# Nanobody variants against maize probable non-specific lipid-transfer protein 2

Target, probable non-specific lipid-transfer protein 2 from Zea mays: ANPCNPAQLTPCAGPALFGGAVPPACCAQLRAQQGCLCGYARSPNYGSYIRSPNAARLFAICNLPMPRCR

Starting nanobody, numbered sequentially along the chain: QVQLQESGGGLVQAGGSLRLSCTTSGRTDSVRFMSWFRQAPGEEREFVGAIDITDGTLYYADSVKGRFTISRDNAKNTFYLQMNSLKTEDTAVYYCAAIELDLGGKLILKRYWGQGTQVTVSS

Folding the sequences together gives this model.
Amino acid sequence: ANPCNPAQLTPCAGPALFGGAVPPACCAQLRAQQGCLCGYARSPNYGSYIRSPNAARLFAICNLPMPRCR
Amino acid sequence: QVQLQESGGGLVQAGGSLRLSCTTSGRTDSVRFMSWFRQAPGEEREFVGAIDITDGTLYYADSVKGRFTISRDNAKNTFYLQMNSLKTEDTAVYYCAAIELDLGGKLILKRYWGQGTQVTVSS
């Protein structure tokens, strides 16, 4: 697994905020950082990304499971 | 701190065109997205469109696709919304917004809003 680096998820920012096409770089980073996502979800800085309705769309487009965080 | 000023609003007949401007000032080096939102009386603020400043990627709400175009003039720090084929449903206060990502790659979002400019589309 890659180290957690939220900066590498920057290609996801636009699609997460506004919808639209999801770049391959976004999907690659979501896949690479799957183990990091629950930590991000608990963060005040990133949680709104993970919990937004657009997040489900991103995971679906990338063929990745939505993270289930305890 | 990013400061935003909208201009170019007014009264226009349906089918007409207007171009809105948003001039940015202050610390703009971390601004990632420039965006337009609108709010009709009694409604929630609705997304209209945005541009990713880093690569030029454009985003539009379905309700305006094909009619509205976002562009910018880097030399003037100005961001435009060209509105064509205007409909009475486009009547709203239009807000420019800047979305800043934190330096150092932490991807922390800060949003800045302008004061708004009124667009009224008459039939």
């Amino acid at each position: 697994a890659n180290p957690c680096n939220p900066a590498q998820l920057t290609p996801c920012a636009g699609p997460a905020l506004f919808g639209g096409a999801v770049p391959p770089a976004c999907c690659a980073q979501l896949r690479a950082q799957q183990g990091c996502l629950c930590g991000y979800a608990r963060s005040p800085n990133y949680g709104s990304y993970i919990r937004s309705p657009n997040a489900a769309r991103l995971f679906a487009i990338c063929n990745l499971p939505m993270p289930r965080c305890r | 701190q990013v400061q935003l000023q909208e201009s170019g609003g007014g009264l226009v007949q349906a089918g007409g065109s207007l171009r809105l401007s948003c001039t940015t000032s202050g610390r703009t080096d971390s601004v990632r997205f420039m965006s337009w939102f609108r709010q009709a009386p009694g409604e929630e603020r609705e997304f209209v469109g945005a541009i990713d400043i880093t690569d030029g990627t454009l985003y539009y709400a379905d309700s305006v696709k094909g009619r509205f175009t976002i562009s910018r003039d880097n030399a003037k720090n100005t961001f435009y919304l060209q509105m064509n084929s205007l409909k009475t449903e486009d009547t709203a206060v239009y807000y420019c917004a800047a979305i800043e990502l934190d330096l150092g790659g932490k991807l922390i979002l800060k949003r800045y809003w302008g004061q708004g400019t009124q667009v009224t589309v008459s039939s």

All structures and binding outcomes here were computed, not measured.

## CDR3 and the target's helices

The first variant combined p.Leu109Ile/p.Arg111Trp in CDR3. Leu109 had rested against target Leu17 and Tyr49, while Arg111 only grazed target Leu17. The binder bearing both was predicted to stick slightly better than the starting design, and became the incumbent. Ile109 lay against target Tyr46 and Tyr49, and Trp111 brushed target Leu17, Phe18 and Tyr49. An indole may have suited this largely nonpolar patch better than a charge, though neither mutation was tested alone.

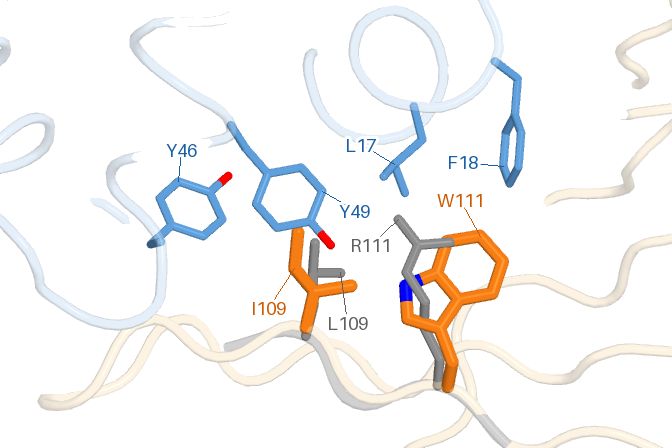
Mutations p.Leu109Ile/p.Arg111Trp near target Leu17, Phe18, Tyr46 and Tyr49, with old side chains gray, new ones orange and target residues blue. Each close-up shows one of several predicted models, with close polar atoms joined by dashes; a bond that most other predictions lack is treated as absent in the text.

Next came p.Asp29Glu/p.Ile53Thr/p.Ile99Val/p.Lys106Asp. Ile99 had skimmed target Leu17 and Phe18, and the others had no lasting contact. Engineered into the incumbent, these mutations tightened predicted binding, and all were carried forward. Val99 kept its light contacts and Asp106 brushed target Pro6 and Tyr46. Binder Leu101 and Trp111 settled against target Thr10 and Phe18, respectively. The benefit may have been indirect, and no single mutation could be credited.

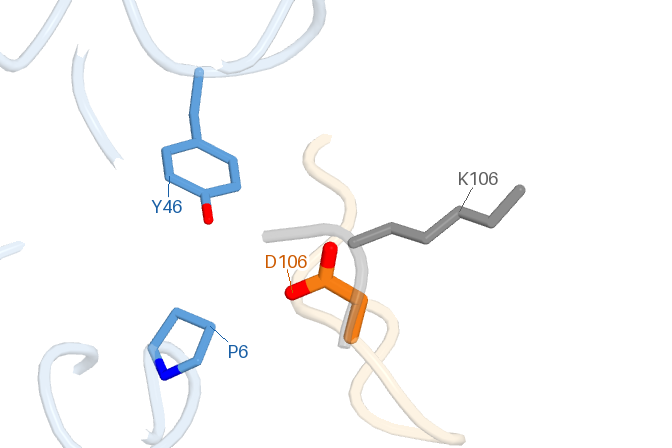
Mutation p.Lys106Asp near target Pro6 and Tyr46, with the old binder laid onto the new pose.

The p.Leu103Ala mutation shortened a side chain that had covered target Ala7 and Thr10. For this variant, the modelled interface bound worse. Ala103 only just reached target Ala7, and amid other shifts, binder Trp111 lost a hydrogen bond to target Tyr49. Leucine's reach probably helped seat the loop.

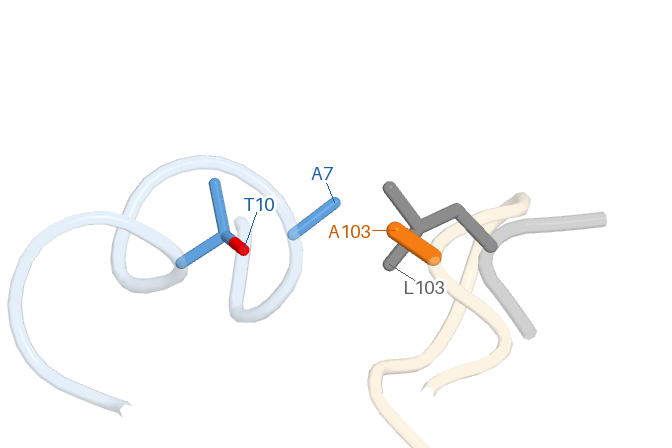
Mutation p.Leu103Ala beside target Ala7 and Thr10.

## Around target Phe18

In CDR1, p.Phe33Ile replaced a ring that had lain across target Ala13, Gly14, Leu17 and Phe18. With it, the binder appeared in the prediction to bind far less tightly. No reliable pose emerged. A branched side chain probably could not match a flat ring against the helix surface exposed at target Gly14.

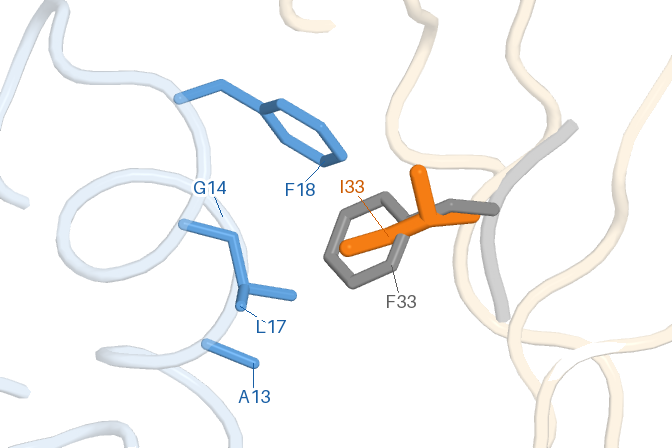
Mutation p.Phe33Ile with target Ala13, Gly14, Leu17 and Phe18.

That ring changed again in p.Phe33Tyr/p.Leu103Ala/p.Asp106Glu/p.Trp111Phe. On the target, Leu103 had covered Ala7 and Thr10, Asp106 had grazed Pro6 and Tyr46, and Trp111 had met Phe18 and hydrogen-bonded to Tyr49. This binder was predicted to stick worse than the incumbent. Tyr33 hydrogen-bonded to the target Gly14 backbone and Glu106 to target Asn45, while Phe111 lay against target Leu17 and Tyr49. The new bonds apparently did not make up for losing the leucine and the indole.

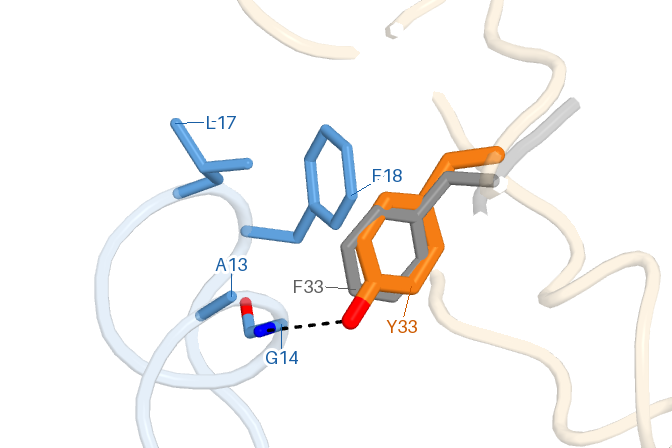
Mutation p.Phe33Tyr with target Ala13, Gly14, Leu17 and Phe18.

In CDR2, p.Ala50Phe enlarged a residue that had sat against target Phe18. The mutation greatly loosened predicted binding. The binder could not be placed with confidence, suggesting that the added ring filled space the target's own ring needed.

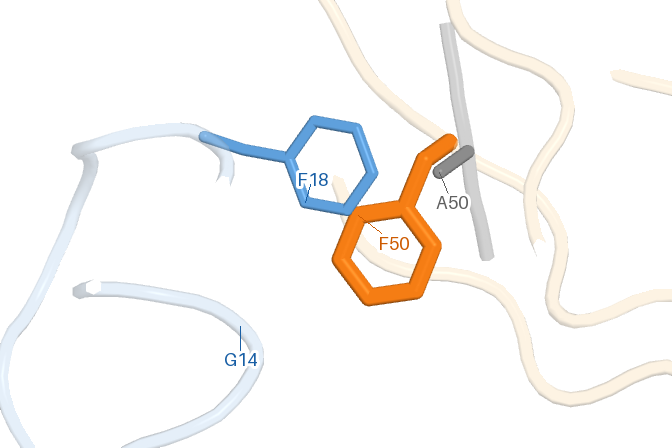
Mutation p.Ala50Phe with target Gly14 and Phe18.

## The loops near target Thr10

Before p.Leu101Ile/p.Asp106Glu, Leu101 had leaned on target Thr10, and Asp106 had skimmed target Pro6 and Tyr46. For this variant, the computed interface bound about the same, and the incumbent stayed. Ile101 merely brushed target Ala13, and Glu106 found no steady partner. A hydrogen bond gained between binder Arg32 and target Thr10 may have offset the lost packing.

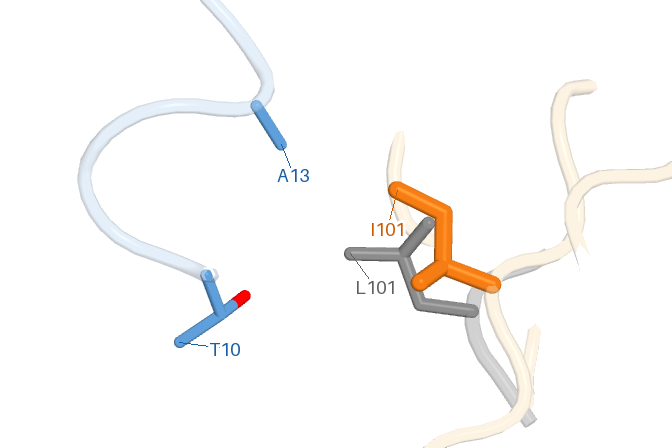
Mutation p.Leu101Ile near target Thr10 and Ala13.

The next variant carried p.Arg32Tyr/p.Ala50Tyr/p.Leu101Lys/p.Leu107Ile. Arg32 had hydrogen-bonded to the backbone of target Thr10, a residue Leu101 also touched. Ala50 had met target Phe18, and Leu107 target Pro6 and Tyr46. With these mutations, the binder was expected to bind far less tightly. There was no trustworthy pose to inspect. Crowding at binder position 50 was a plausible cause, given p.Ala50Phe, but the other changes could have contributed.

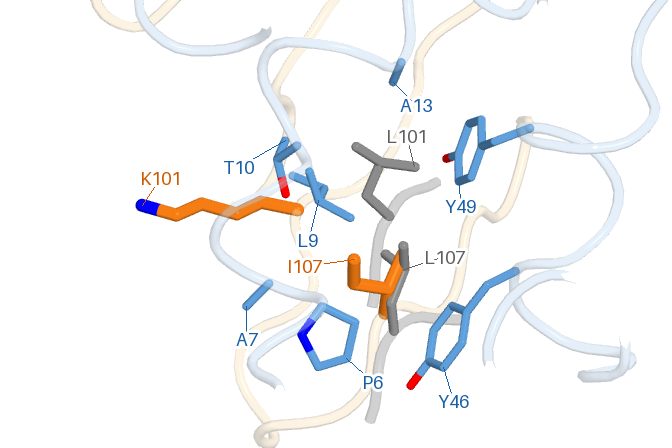
Mutations p.Leu107Ile/p.Leu101Lys with target residues including Pro6, Thr10 and Tyr46.

In p.Glu100Val/p.Leu101Ile, the glutamate had made no lasting contact and the leucine had rested on target Thr10. The binder bearing the pair was predicted to stick about as well as the incumbent, which was retained. Ile101 again grazed target Ala13, while binder Phe37 reached target Phe18 and binder Tyr59 reached target Pro15. The leucine's contact seemed replaceable.

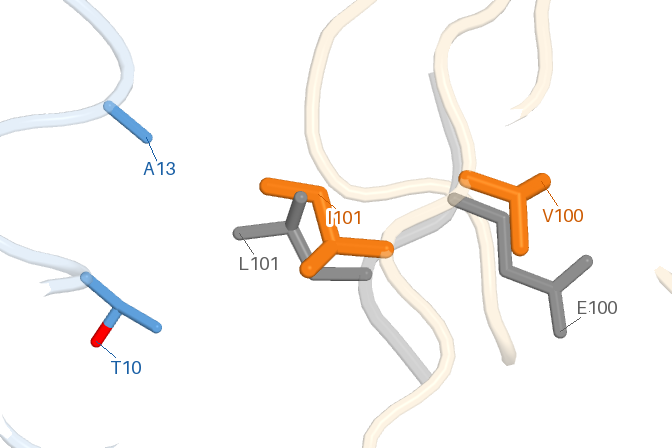
Mutations p.Glu100Val/p.Leu101Ile with target Thr10 and Ala13.

## The face over target Gly14 and its surroundings

Variant p.Phe33Tyr/p.Gly104Arg/p.Asp106Glu/p.Trp111Phe altered the ring over target Gly14 and the indole bridging target Phe18 and Tyr49. Gly104 had lacked steady contacts, and Asp106 had brushed target Pro6 and Tyr46. Together, the mutations loosened modelled binding. Tyr33 bonded to the target backbone again, Arg104 grazed target Ala7, and Glu106 held nothing steadily. Phe111 met target Leu17 and Tyr49 but had no ring NH to donate a hydrogen bond, a possible reason for the decline.

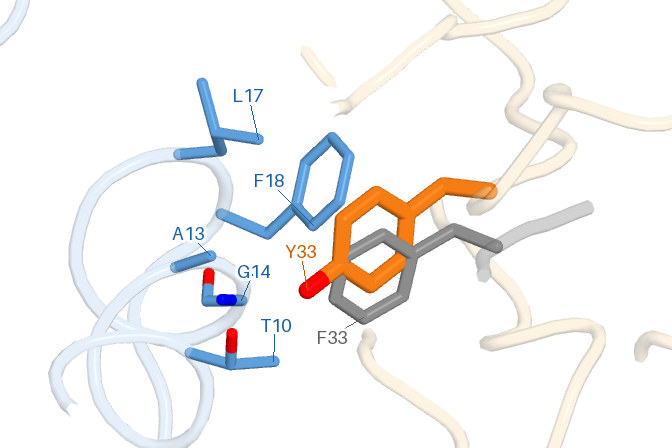
Mutation p.Phe33Tyr among target Thr10, Ala13, Gly14, Leu17 and Phe18.

In p.Phe33Lys/p.Ala50Met/p.Tyr59Leu/p.Ile109Gln, the first three original residues had all touched target Phe18. Ile109 had lain against target Tyr46 and Tyr49, its backbone hydrogen-bonded to target Asn45. For this variant, the interface was predicted to bind far worse. Its geometry was too uncertain to assign contacts. Removing aromatic rings while adding charge and bulk probably disrupted the pocket for target Phe18.

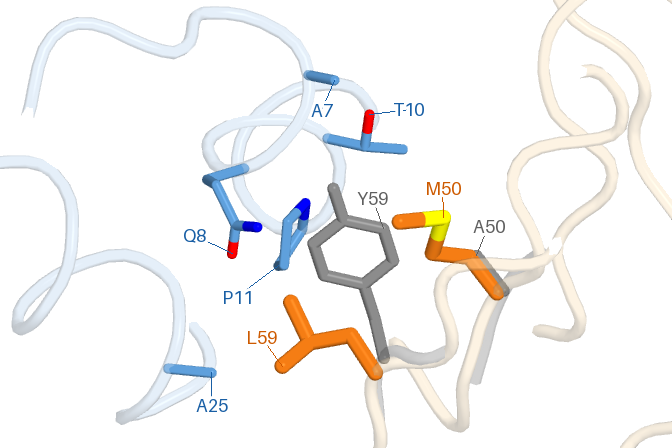
Mutations p.Tyr59Leu/p.Ala50Met with target Ala7, Gln8, Thr10, Pro11 and Ala25, the old binder laid onto the new pose.

Among the residues changed by p.Phe33Tyr/p.Thr54Ile/p.Asp102Ile/p.Lys110Arg, only Phe33 had steadily touched the target, around its Gly14 and Phe18. With this set, the modelled binder appeared to bind about as tightly, and the incumbent stood. Tyr33 kept the ring's contacts and added its bond to the target backbone. The other new residues stayed unengaged, perhaps explaining the small net effect.

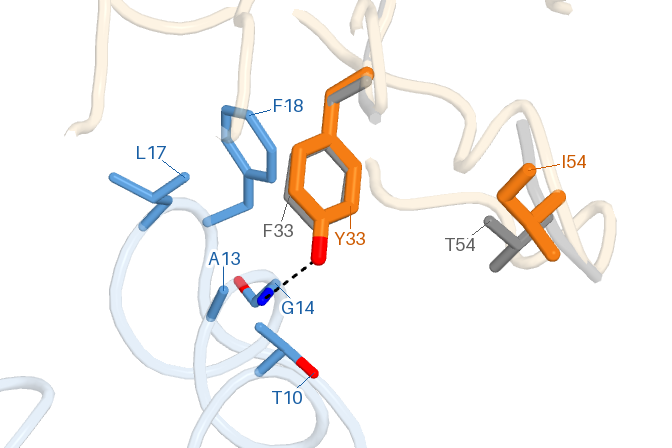
Mutations p.Phe33Tyr/p.Thr54Ile with target Thr10, Ala13, Gly14, Leu17 and Phe18.

Then p.Phe33Tyr was tried alone, at the ring spanning target Ala13, Gly14, Leu17 and Phe18. The binder bearing it was predicted to stick about as well as the incumbent, and was not adopted. Tyr33 preserved that packing and hydrogen-bonded to the target Gly14 backbone, while binder Leu101 and Leu103 slipped off target Thr10. The ring seemed to be what mattered, since a new hydrogen bond often only repays the cost of shedding water.

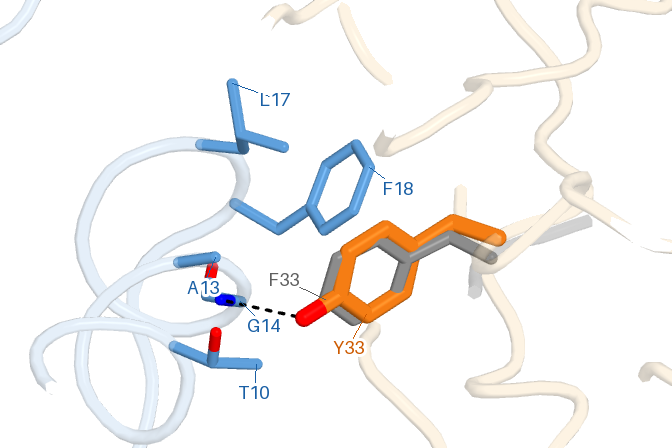
Mutation p.Phe33Tyr beside target Thr10, Ala13, Gly14, Leu17 and Phe18.

The p.Tyr59Gln mutation replaced a CDR2 ring that had covered target Gly14, Phe18 and Gly19. Introduced into the incumbent, it sharply loosened computed binding. No dependable pose remained. Flexible, polar glutamine was probably a poor substitute for a broad ring over the target's glycines and phenylalanine.

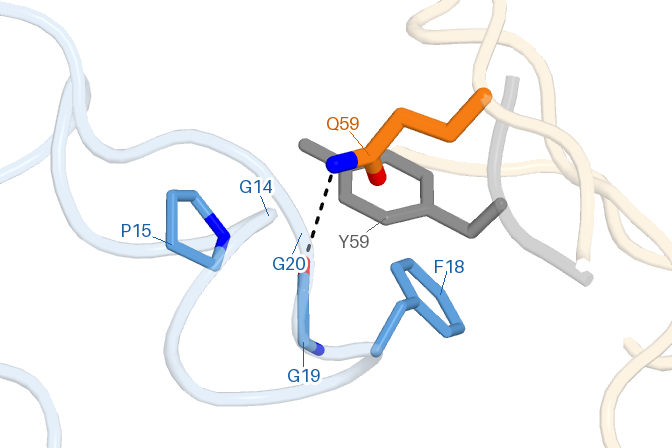
Mutation p.Tyr59Gln with target Gly14, Pro15, Phe18, Gly19 and Gly20.

## CDR3 and the target's tyrosines

Variant p.Phe33Tyr/p.Leu103Ser/p.Asp106Glu/p.Trp111Phe changed the ring over target Gly14, the leucine on target Ala7 and Thr10, the aspartate grazing target Pro6 and Tyr46, and the indole bonded to target Tyr49. Its interface was predicted to bind worse. Tyr33 behaved as before, Ser103 made no stable contact, Glu106 touched the target only lightly, and Phe111 lay against target Leu17 and Tyr49. Losing Leu103 probably hurt. Every variant containing p.Trp111Phe had also fared worse, implicating that mutation without isolating it.

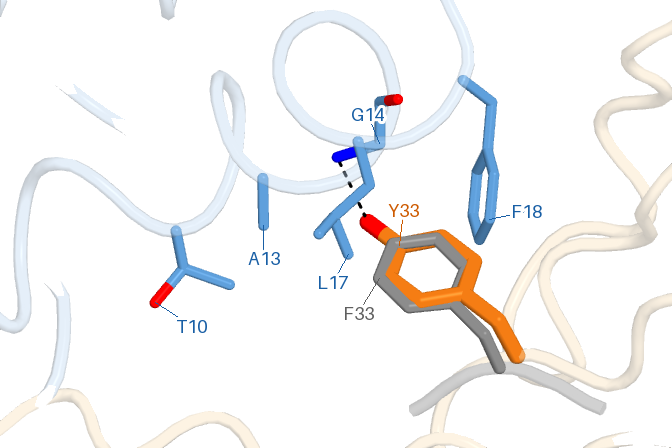
Mutation p.Phe33Tyr near target Thr10, Ala13, Gly14, Leu17 and Phe18.

Next was p.Arg32Tyr/p.Leu103Phe/p.Ile109Leu/p.Trp111Ile. Arg32 and Leu103 had both engaged target Thr10, while Ile109 and Trp111 had shared target Tyr49. With these mutations, the binder was predicted to bind much less tightly. It had no reliable placement, so the cause was unresolved, although disturbing both patches at once may have been too much.

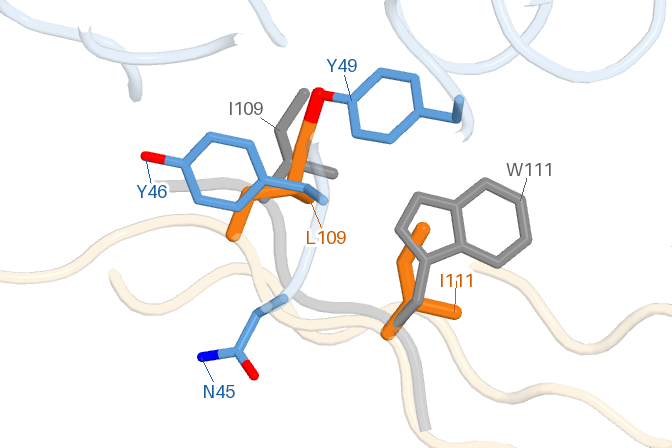
Mutations p.Trp111Ile/p.Ile109Leu with target Asn45, Tyr46 and Tyr49, the old binder laid onto the new pose.

The p.Leu107Tyr mutation enlarged a side chain nestled against target Pro6 and Tyr46. The binder bearing it was expected to stick worse than the incumbent. Tyr107 met target Asn45 and Tyr46 instead. Despite gains elsewhere, binder Leu101, Leu103 and Ile109 lost their respective contacts with target Thr10, Ala7 and Tyr49, suggesting that the larger ring had displaced the loop.

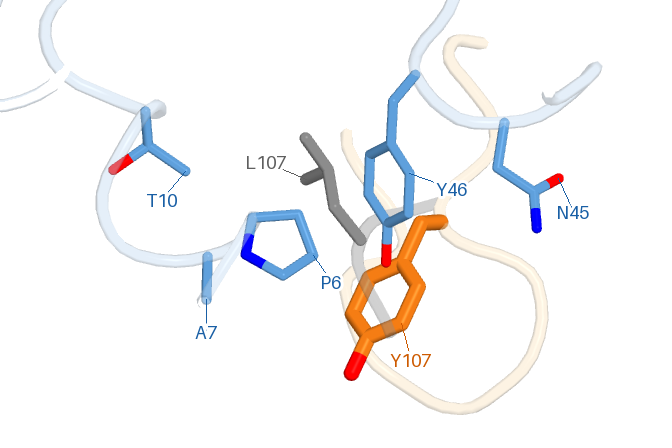
Mutation p.Leu107Tyr with target Pro6, Ala7, Thr10, Asn45 and Tyr46.

The p.Lys110Arg mutation exchanged one positive residue for another at a position with no steady target contact. Engineered alone into the incumbent, it tightened predicted binding and was kept. Arg110 made no lasting contact either, so the contacts did not explain the gain, which had not appeared when this mutation came with others.

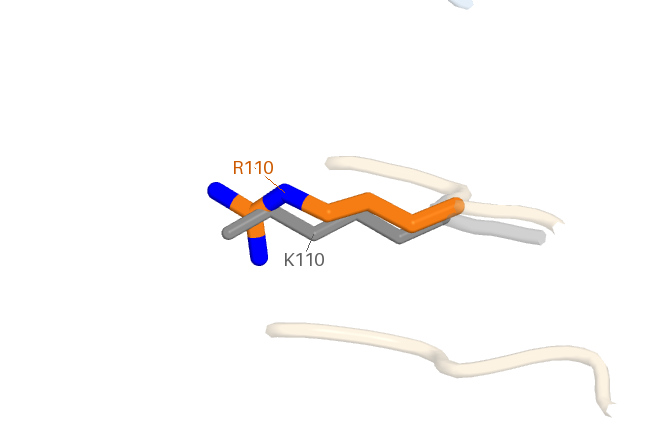
Mutation p.Lys110Arg, with no target residue close enough to draw.

## The whole interface

The best design carried p.Asp29Glu/p.Ile53Thr/p.Ile99Val/p.Lys106Asp/p.Leu109Ile/p.Lys110Arg/p.Arg111Trp. It was predicted to bind far better than the starting nanobody, with moderate confidence in the modelled interface.

Final sequence: QVQLQESGGGLVQAGGSLRLSCTTSGRTESVRFMSWFRQAPGEEREFVGAIDTTDGTLYYADSVKGRFTISRDNAKNTFYLQMNSLKTEDTAVYYCAAVELDLGGDLIIRWYWGQGTQVTVSS

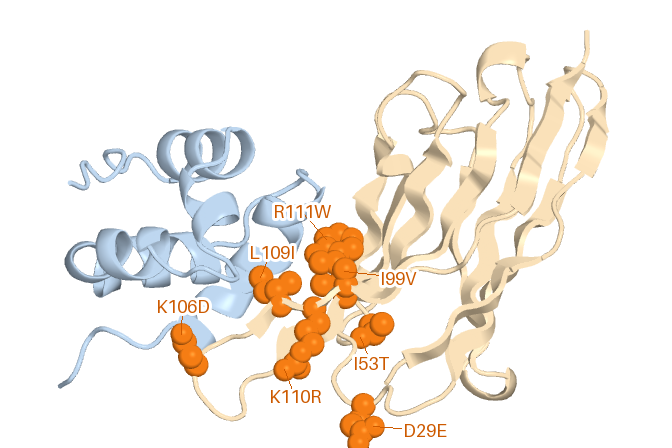
The final complex, with the target pale blue, the binder pale orange and side chains that differ from the start as orange spheres.

The predictions favored a mostly nonpolar enclosure for target Phe18, built from binder Phe33, Ser35, Phe47, Ala50, Tyr59 and Trp111. Within it, they preferred an aromatic ring at position 33, either phenylalanine or tyrosine, a small residue at 50 and tyrosine at 59. Along CDR3, they favored Leu103 against target Ala7 and Thr10, and Leu107 against target Pro6 and Tyr46. Binder Ile109 and Trp111, both touching target Tyr49, were supported as a pair, and binder Arg110 was favored for no visible reason.

The predictions argued most strongly against removing the binder's rings at 33 or 59 or adding bulk at 50, and more mildly against shortening 103 or enlarging 107. Extra hydrogen bonds were no dependable substitute for well-fitted nonpolar side chains.